Substitutions in a minibinder against a phage tail assembly chaperone

Our target was the phage tail assembly chaperone protein, TAC, from Lactobacillales.

Here is the target sequence, which may be one domain of the protein: MIEEQLIERLPKEPTVKQVRLALKFGKDFAQMEKMRTNTTDDVQSMDCYLEVIDSTVEFIKVILKLKPKETSELEEWTMERLIGLAFTLFYKLVNPTGVQTESSLEEVEKK

And here is the starting minibinder: SFLNSVLHYSEREVAAAVALADAAERKIEELRREGDSPENRELIEQLQIIVRGLRRMIRITRAAQ

Folding the sequences together gives this model.
């Protein structure tokens, strides 16, 4: 799977449901990162890390309507690649009229 | 910690997080100008949580160099 082709599946006009999914992902990410970095308990830190992965894969799967094979393929990606895609999707869903900042994100995603 | 060596945020992810936090802050300001409604307060609260999380992630990642 190629990120550019995946991003093209994103609806041009997000629905309220899709915006809610993006906001839920953003809140879950922020909350898990806060817990992961505040704890000295390695088990809790690993649990937060696993929850970030699960939440990220679920968000991408639902928003892009991934087939089971495509979802399994995401789990072969590096964490950096997975988070980068999720942030790009989140940005486009929350800020659909911000086309100029979209170009800035494309430069960041250019690898 | 162990997870810092596994979870590696590159400069690219940090730059995306900065852009995202900036966009979310602009959206918060836009919602405030639209007036005070329960719907807008809810969205502002959710966006504020996201911005704080992203700014924290950026700060911690940059401090680790």
């Amino acid at each position: 799977m190629i990120e550019e082709q995946l991003i093209e599946r994103l609806p041009k006009e997000p629905t309220v449901k899709q915006v809610r999914l993006a906001l839920k992902f953003g809140k879950d990410f922020a909350q898990m990162e806060k817990m992961r970095t505040n704890t000295t308990d390695d088990v809790q830190s690993m649990d937060c890390y696993l929850e970030v992965i699960d939440s990220t894969v679920e968000f991408i799967k639902v928003i892009l309507k991934l087939k089971p094979k495509e979802t399994s393929e995401l789990e072969e990606w590096t964490m950096e690649r997975l988070i980068g895609l999720a942030f790009t999707l989140f940005y486009k869903l929350v800020n659909p009229t911000g086309v100029q900042t979209e170009s800035s994100l494309e430069e960041v995603e250019k690898k | 910690s162990f997870l810092n060596s596994v979870l590696h945020y590159s400069e690219r992810e940090v730059a995306a997080a900065v852009a995202l936090a900036d966009a979310a802050e602009r959206k918060i300001e836009e919602l405030r100008r639209e007036g005070d409604s329960p719907e807008n307060r809810e969205l502002i609260e959710q966006l504020q949580i996201i911005v704080r999380g992203l700014r924290r992630m950026i700060r911690i990642t940059r401090a680790a160099q």

Every structure and every effect I describe came from computer predictions, and none was measured.

The first mutant was Gln46Ile, in the binder's third helix. The starting design could not be placed reliably on the target, so I cannot tell you what Gln46 touched. When you put Gln46Ile into the binder, predicted affinity for the target fell. The mutant could not be placed either, which left no contacts to explain the drop. The starting design remained the incumbent, by which I mean the best design so far.

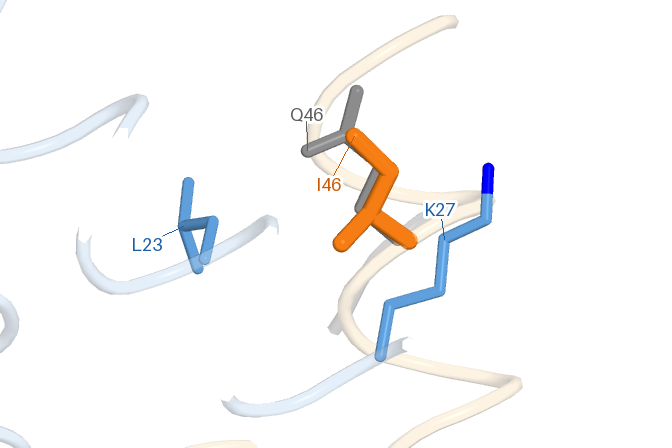
Gln46Ile is shown near target Leu23 and Lys27, with the old side chain in gray, the new one in orange and the target's residues in blue. Each close-up shows one of several predicted models, with close polar atoms joined by dashes; a bond that most other predictions lack is treated as absent in the text.

One turn along that helix came Ile50Trp, again at a residue with unknown partners. For the Ile50Trp variant, predicted affinity relative to the incumbent fell. No dependable binding arrangement emerged. Tryptophan is much bulkier than isoleucine and may have been hard to accommodate, but that is a guess from chemistry alone.

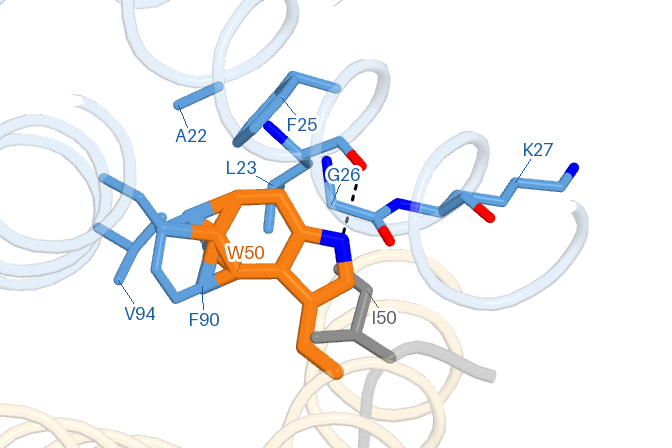
Ile50Trp is shown among target residues including Leu23, Gly26, Lys27 and Phe90.

His8Ala trimmed a side chain in the loop between the binder's first two helices, where no contacts could yet be assigned. Predicted binding after His8Ala was about on par with that of the incumbent, and the substitution was not kept. The alanine had no consistent partner on the target. Apparently the histidine ring had been contributing little.

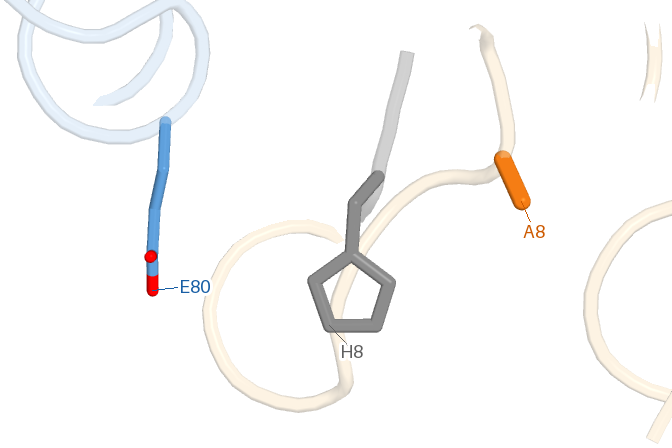
His8Ala appears with target Glu80.

Leu54Lys placed a positive charge in the third helix, replacing a leucine whose contacts were likewise undefined. When you made this substitution, modelled affinity fell. The binder's position stayed uncertain, so I can only suggest that the site favored a hydrophobic side chain, since burying a charge is costly.

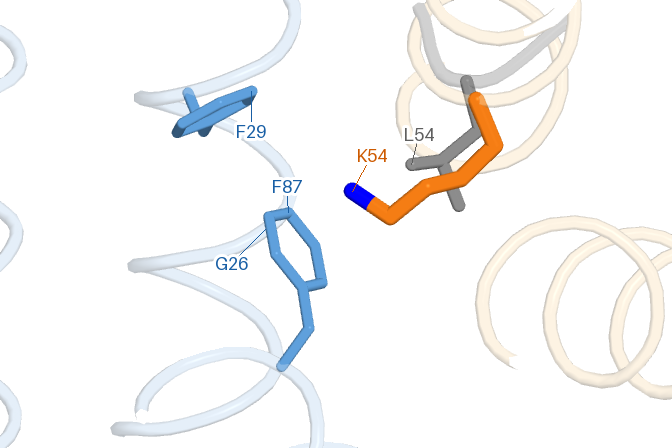
Leu54Lys is drawn with target Gly26, Phe29 and Phe87.

Back in the loop, Tyr9Leu replaced a tyrosine that had no assignable partners at this stage. For this variant, computed affinity dropped below the incumbent's. There was no trustworthy complex to inspect, but leucine lacks both the aromatic ring and the hydroxyl of tyrosine, and either might have mattered.

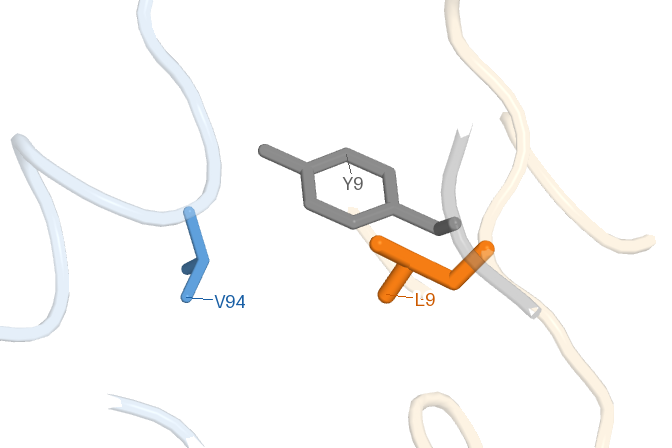
Tyr9Leu is shown with target Val94, the old binder laid onto the new pose.

Next door, His8Arg exchanged the loop histidine, its contacts still unknown, for a longer, positively charged side chain. Predicted binding after His8Arg was better than that of the incumbent, and this mutant took its place. The binder now had a definite position on the target, yet Arg8 itself made no lasting contact, so the contacts do not explain the gain. Because alanine had made little difference here, I would infer that arginine added something, perhaps a general attraction to acidic parts of the target.

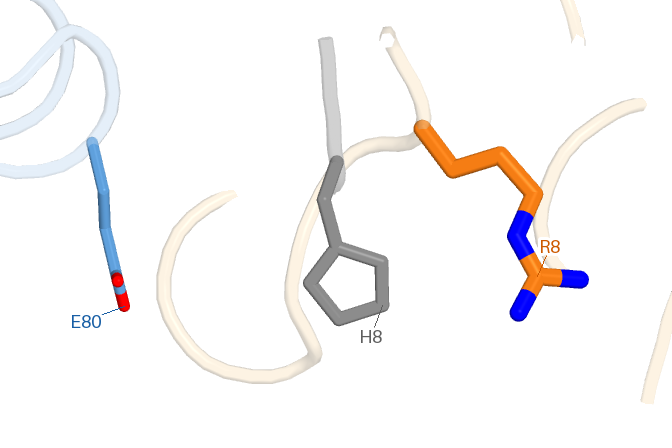
His8Arg is shown alongside target Glu80.

With Arg8 carried forward, we come to Ala19Arg, in the second helix, where the alanine rested against target Tyr91. When you put Ala19Arg into the binder, predicted affinity roughly held, and the incumbent stayed. Arg19 only grazed that tyrosine, and binder Leu7 lost its contact with target Arg36. Position 19 probably lay at the rim of the interface, where a long side chain could escape toward solvent.

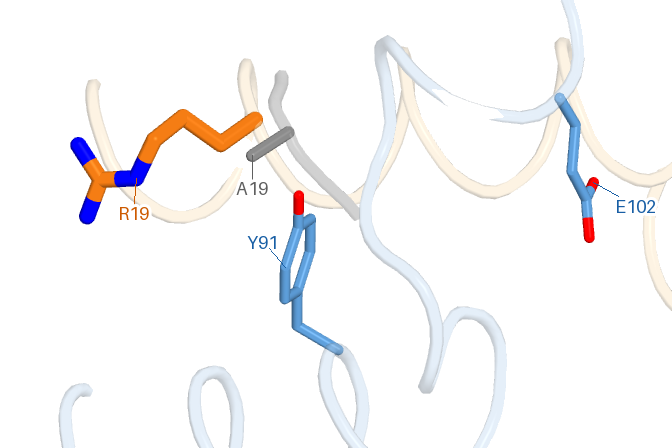
Ala19Arg appears with target Tyr91 and Glu102.

Arg62Gln removed a charge near the end of the third helix, from a residue with no regular partner on the target. For the Arg62Gln variant, expected affinity relative to the incumbent fell. The binder could no longer be placed with confidence. No direct contact accounts for that, although the arginine may have supported the helix or supplied longer-range electrostatic attraction.

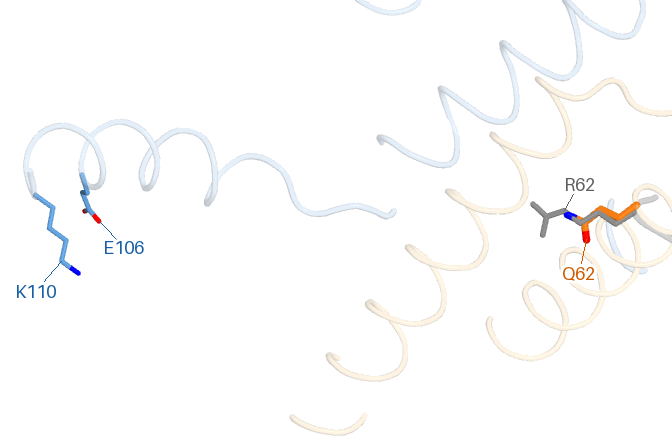
Arg62Gln is drawn with target Glu106 and Lys110.

Then came Tyr9Ala. In the incumbent, this loop tyrosine lay against target Glu33 and formed a hydrogen bond with it. Modelled binding after Tyr9Ala was far worse than that of the incumbent, and the complex lost its defined arrangement. A methyl group can neither make that hydrogen bond nor fill the same space. Since leucine had also lost ground here, hydrophobic bulk alone seemed a poor replacement for the ring and its hydroxyl.

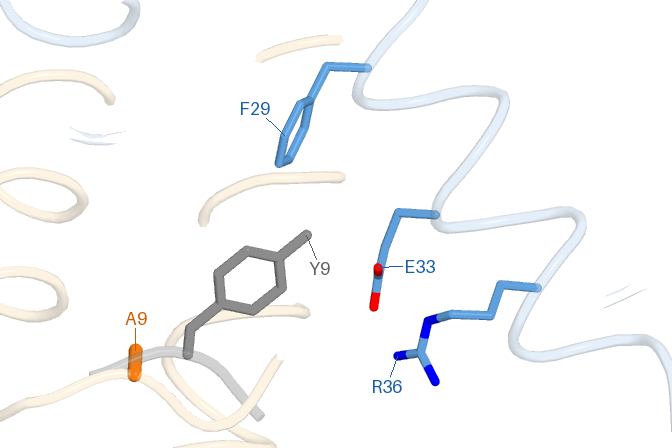
Tyr9Ala is shown with target Phe29, Glu33 and Arg36.

Asp22Ala took an acidic side chain off the second helix, at a spot that did not consistently touch the target. When you made this change, predicted affinity stayed about level, so it was not carried forward. Ala22 found no partner either, and binder Leu7 again came away from target Arg36. The aspartate appeared to matter little for recognition.

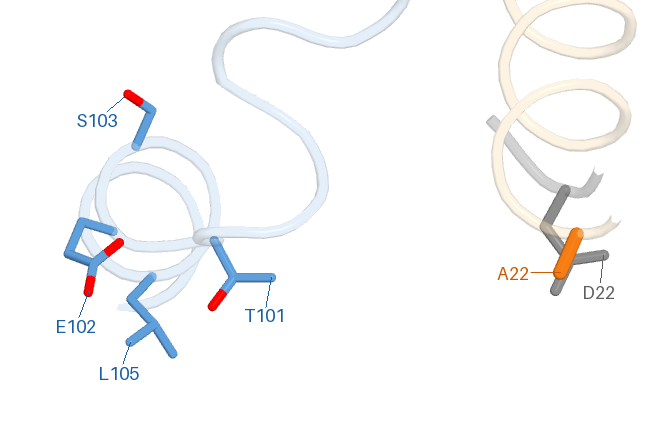
Asp22Ala appears with target Thr101, Glu102, Ser103 and Leu105.

In the same helix, Ala17Thr changed an alanine that sat against the ring of target Phe87. For the Ala17Thr variant, computed affinity fell far below the incumbent's, and no reliable placement remained. Threonine is only modestly larger, but it branches close to the backbone, carries a hydroxyl and favors helices less. My reading is that the fit against that ring was too snug for it.

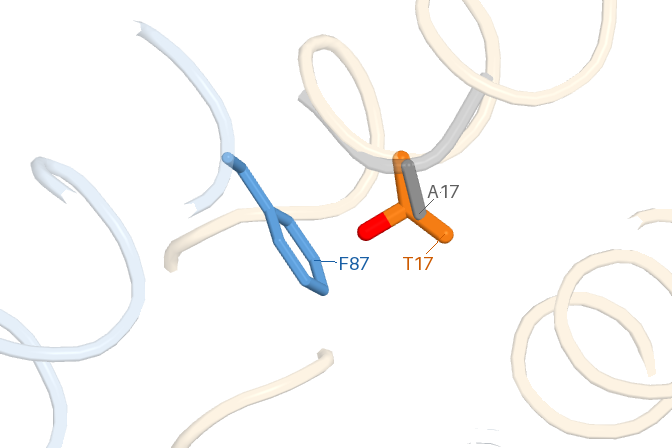
Ala17Thr is shown with target Phe87, the variant laid onto the earlier design's pose.

Leu54Gln returned to the third helix, where the leucine could now be seen touching target Phe29. Predicted binding after Leu54Gln was far worse than that of the incumbent. The mutant had no settled position on the target. Charged lysine and neutral glutamine had now both fared worse than leucine, which suggests that this aromatic patch called for a nonpolar partner.

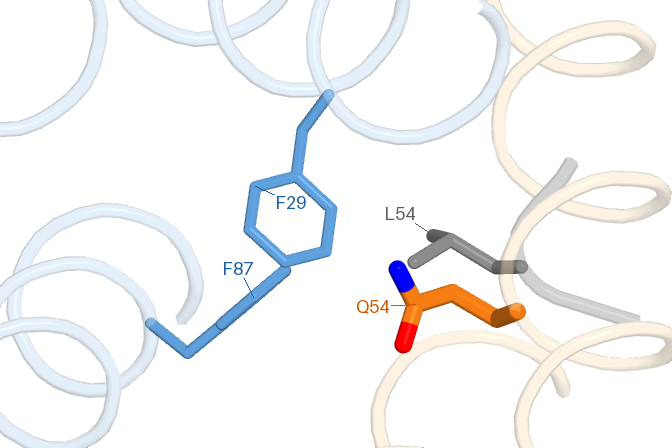
Leu54Gln is drawn beside target Phe29 and Phe87.

Ala24Leu enlarged a second-helix residue that had made no persistent contact with the target. When you put Ala24Leu into the binder, predicted affinity rose sharply, and this mutant became the incumbent. Leu24 nestled against target Phe90 and Tyr91, probably covering aromatic surface that alanine was too short to reach. Elsewhere, binder Leu7 traded target Arg36 for Met46, binder Tyr9 picked up target Tyr49, and binder Glu13 met target Met79, while binder Leu47 left target Leu23. Some of the gain may therefore have come from a wider resettling of the interface.

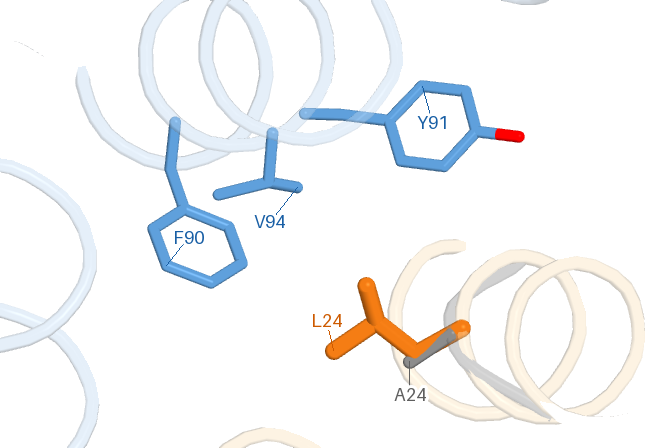
Ala24Leu is shown with target Phe90, Tyr91 and Val94, the old binder laid onto the new pose.

On the design carrying Arg8 and Leu24, Glu13Asp shortened a side chain early in the second helix while keeping its charge. The glutamate had lain against target Met79, Glu80 and Ile83, with a hydrogen bond to the backbone of Glu80. For the Glu13Asp variant, modelled affinity relative to the incumbent rose by a large margin, and the substitution was kept.

Asp13 only brushed target Glu80, Gly84 and Phe87, so its own contacts hardly explain this. But the whole binder shifted, bringing Phe2 of its first helix onto target Ser45, Met46 and Tyr49. In exchange, binder Leu7 left target Met46, binder Tyr9 left target Tyr49, and binder Lys27 lost a hydrogen bond to target Asn95. The shorter side chain plausibly allowed a better overall seating.

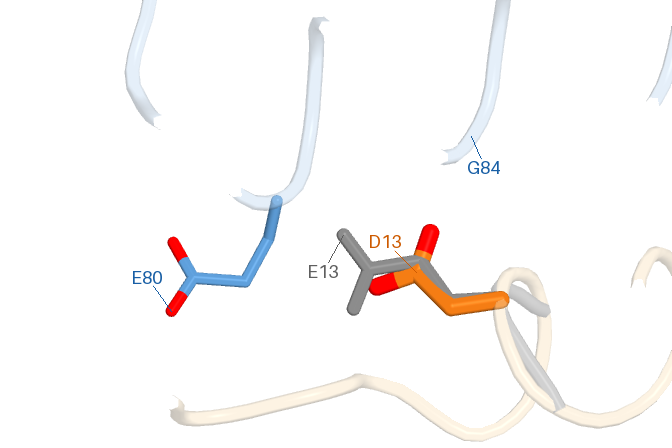
Glu13Asp is shown with target Glu80 and Gly84, the old binder laid onto the new pose.

Gln46Leu was made on this new incumbent, whose third-helix glutamine leaned on target Lys27 and hydrogen bonded to it. Expected binding after Gln46Leu was far worse than that of the incumbent, and the binder's placement became uncertain. A leucine side chain cannot accept a hydrogen bond from lysine. Neither can isoleucine, so the loss of a polar partner would fit both hydrophobic substitutions here.

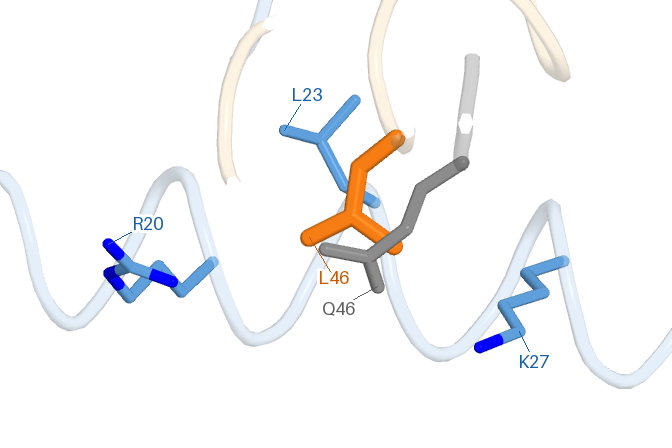
Gln46Leu appears with target Arg20, Leu23 and Lys27.

Leu7Asp introduced a negative charge in the loop, where the leucine touched target Met32, Arg36 and Tyr49. When you put Leu7Asp into the binder, predicted affinity fell steeply. No convincing complex remained. You might have imagined aspartate pairing with the arginine, but the leucine was probably serving as a nonpolar plug among those side chains, a job for which a short, charged residue is ill suited.

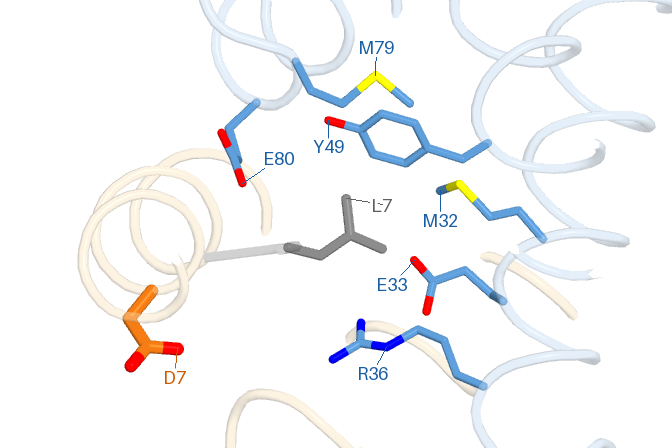
Leu7Asp is shown with target residues including Met32, Arg36 and Tyr49, the variant laid onto the earlier design's pose.

Gln46Asp put a negative charge in place of the third-helix glutamine that hydrogen bonded to target Lys27. For this variant, computed affinity relative to the incumbent fell. Asp46 did form a salt bridge with that lysine, and it lay against both the lysine and target Leu23. However, the binder shifted, and its Phe2 came off target Ser45, Met46 and Tyr49. Binder Leu7 and Tyr9 regained target Met46 and Tyr49 respectively, and binder Arg12 reached target Glu80. I infer that these gains did not repay the loss at Phe2, and that glutamine suited the site through its reach as well as its polarity.

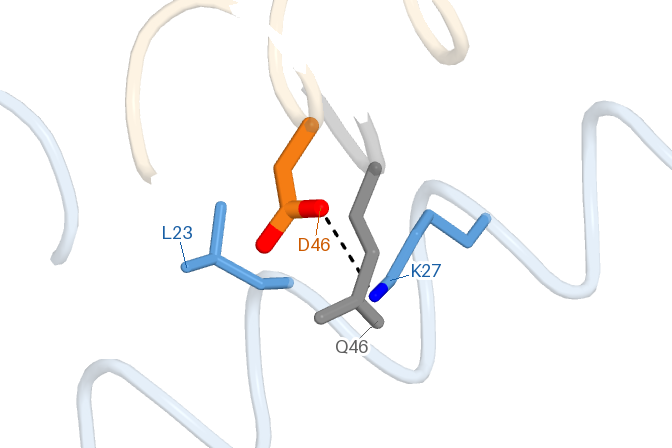
Gln46Asp is drawn with target Leu23 and Lys27.

Asp13His put a ring into the second helix, where the aspartate made only glancing contact with target Glu80, Gly84 and Phe87. Predicted binding after Asp13His was far worse than that of the incumbent. The mutant could not be positioned reliably. With both glutamate and histidine trailing aspartate, limited room near target Gly84 is a reasonable explanation, though losing the negative charge may also have counted.

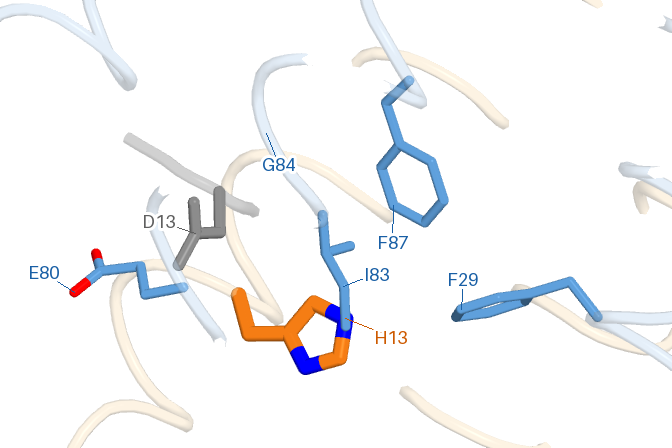
Asp13His appears with target Phe29, Glu80, Ile83, Gly84 and Phe87.

The best design overall was therefore His8Arg + Glu13Asp + Ala24Leu. It was predicted to bind far better than the starting design, and its interface was modelled with confidence.

Here is its sequence: SFLNSVLRYSERDVAAAVALADALERKIEELRREGDSPENRELIEQLQIIVRGLRRMIRITRAAQ

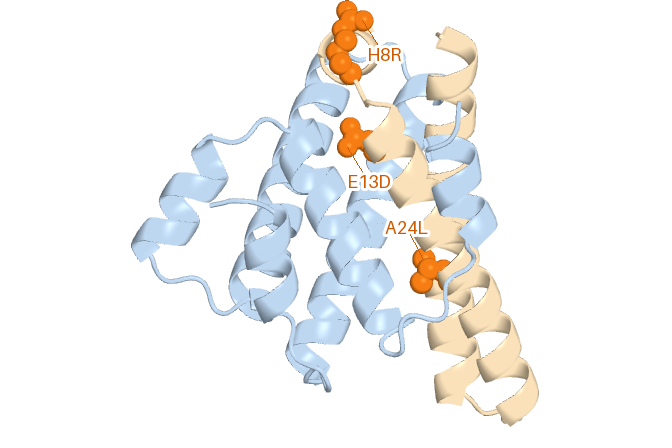
The whole final complex is shown with the target in pale blue, the binder in pale orange and the side chains that differ from the start as orange spheres.

So what did this target want from a binder? The predictions favored nonpolar side chains of carefully matched size over its aromatic surface. On the binder, that meant a small Ala17 against target Phe87, a larger Leu24 against target Phe90 and Val94, and Leu54 against target Phe29 and Phe87. Binder Leu20, which was never varied, and Ile50 also covered this surface. At a second patch, around target Met32, Arg36, Met46 and Tyr49, they favored a hydrophobic Leu7 and a seating that engaged the binder's Phe2, although the evidence for Phe2 was indirect.

Among the binder's polar residues, the predictions favored Tyr9 hydrogen bonding to target Glu33, Gln46 hydrogen bonding to target Lys27, and a short aspartate at position 13. They also preferred arginine at positions 8 and 62 for less clear reasons, with Arg8 ultimately bonding to target Glu80 only through a backbone hydrogen bond. Positions 19 and 22 tolerated the substitutions tried.

What the predictions suggest you avoid is polarity at binder positions 7 and 54, extra bulk at 13, 17 and 50, loss of the tyrosine at 9, and a hydrophobic side chain at 46. Even a new salt bridge at 46 came with weaker predicted binding, so judge each local contact by what happens to the rest of the interface.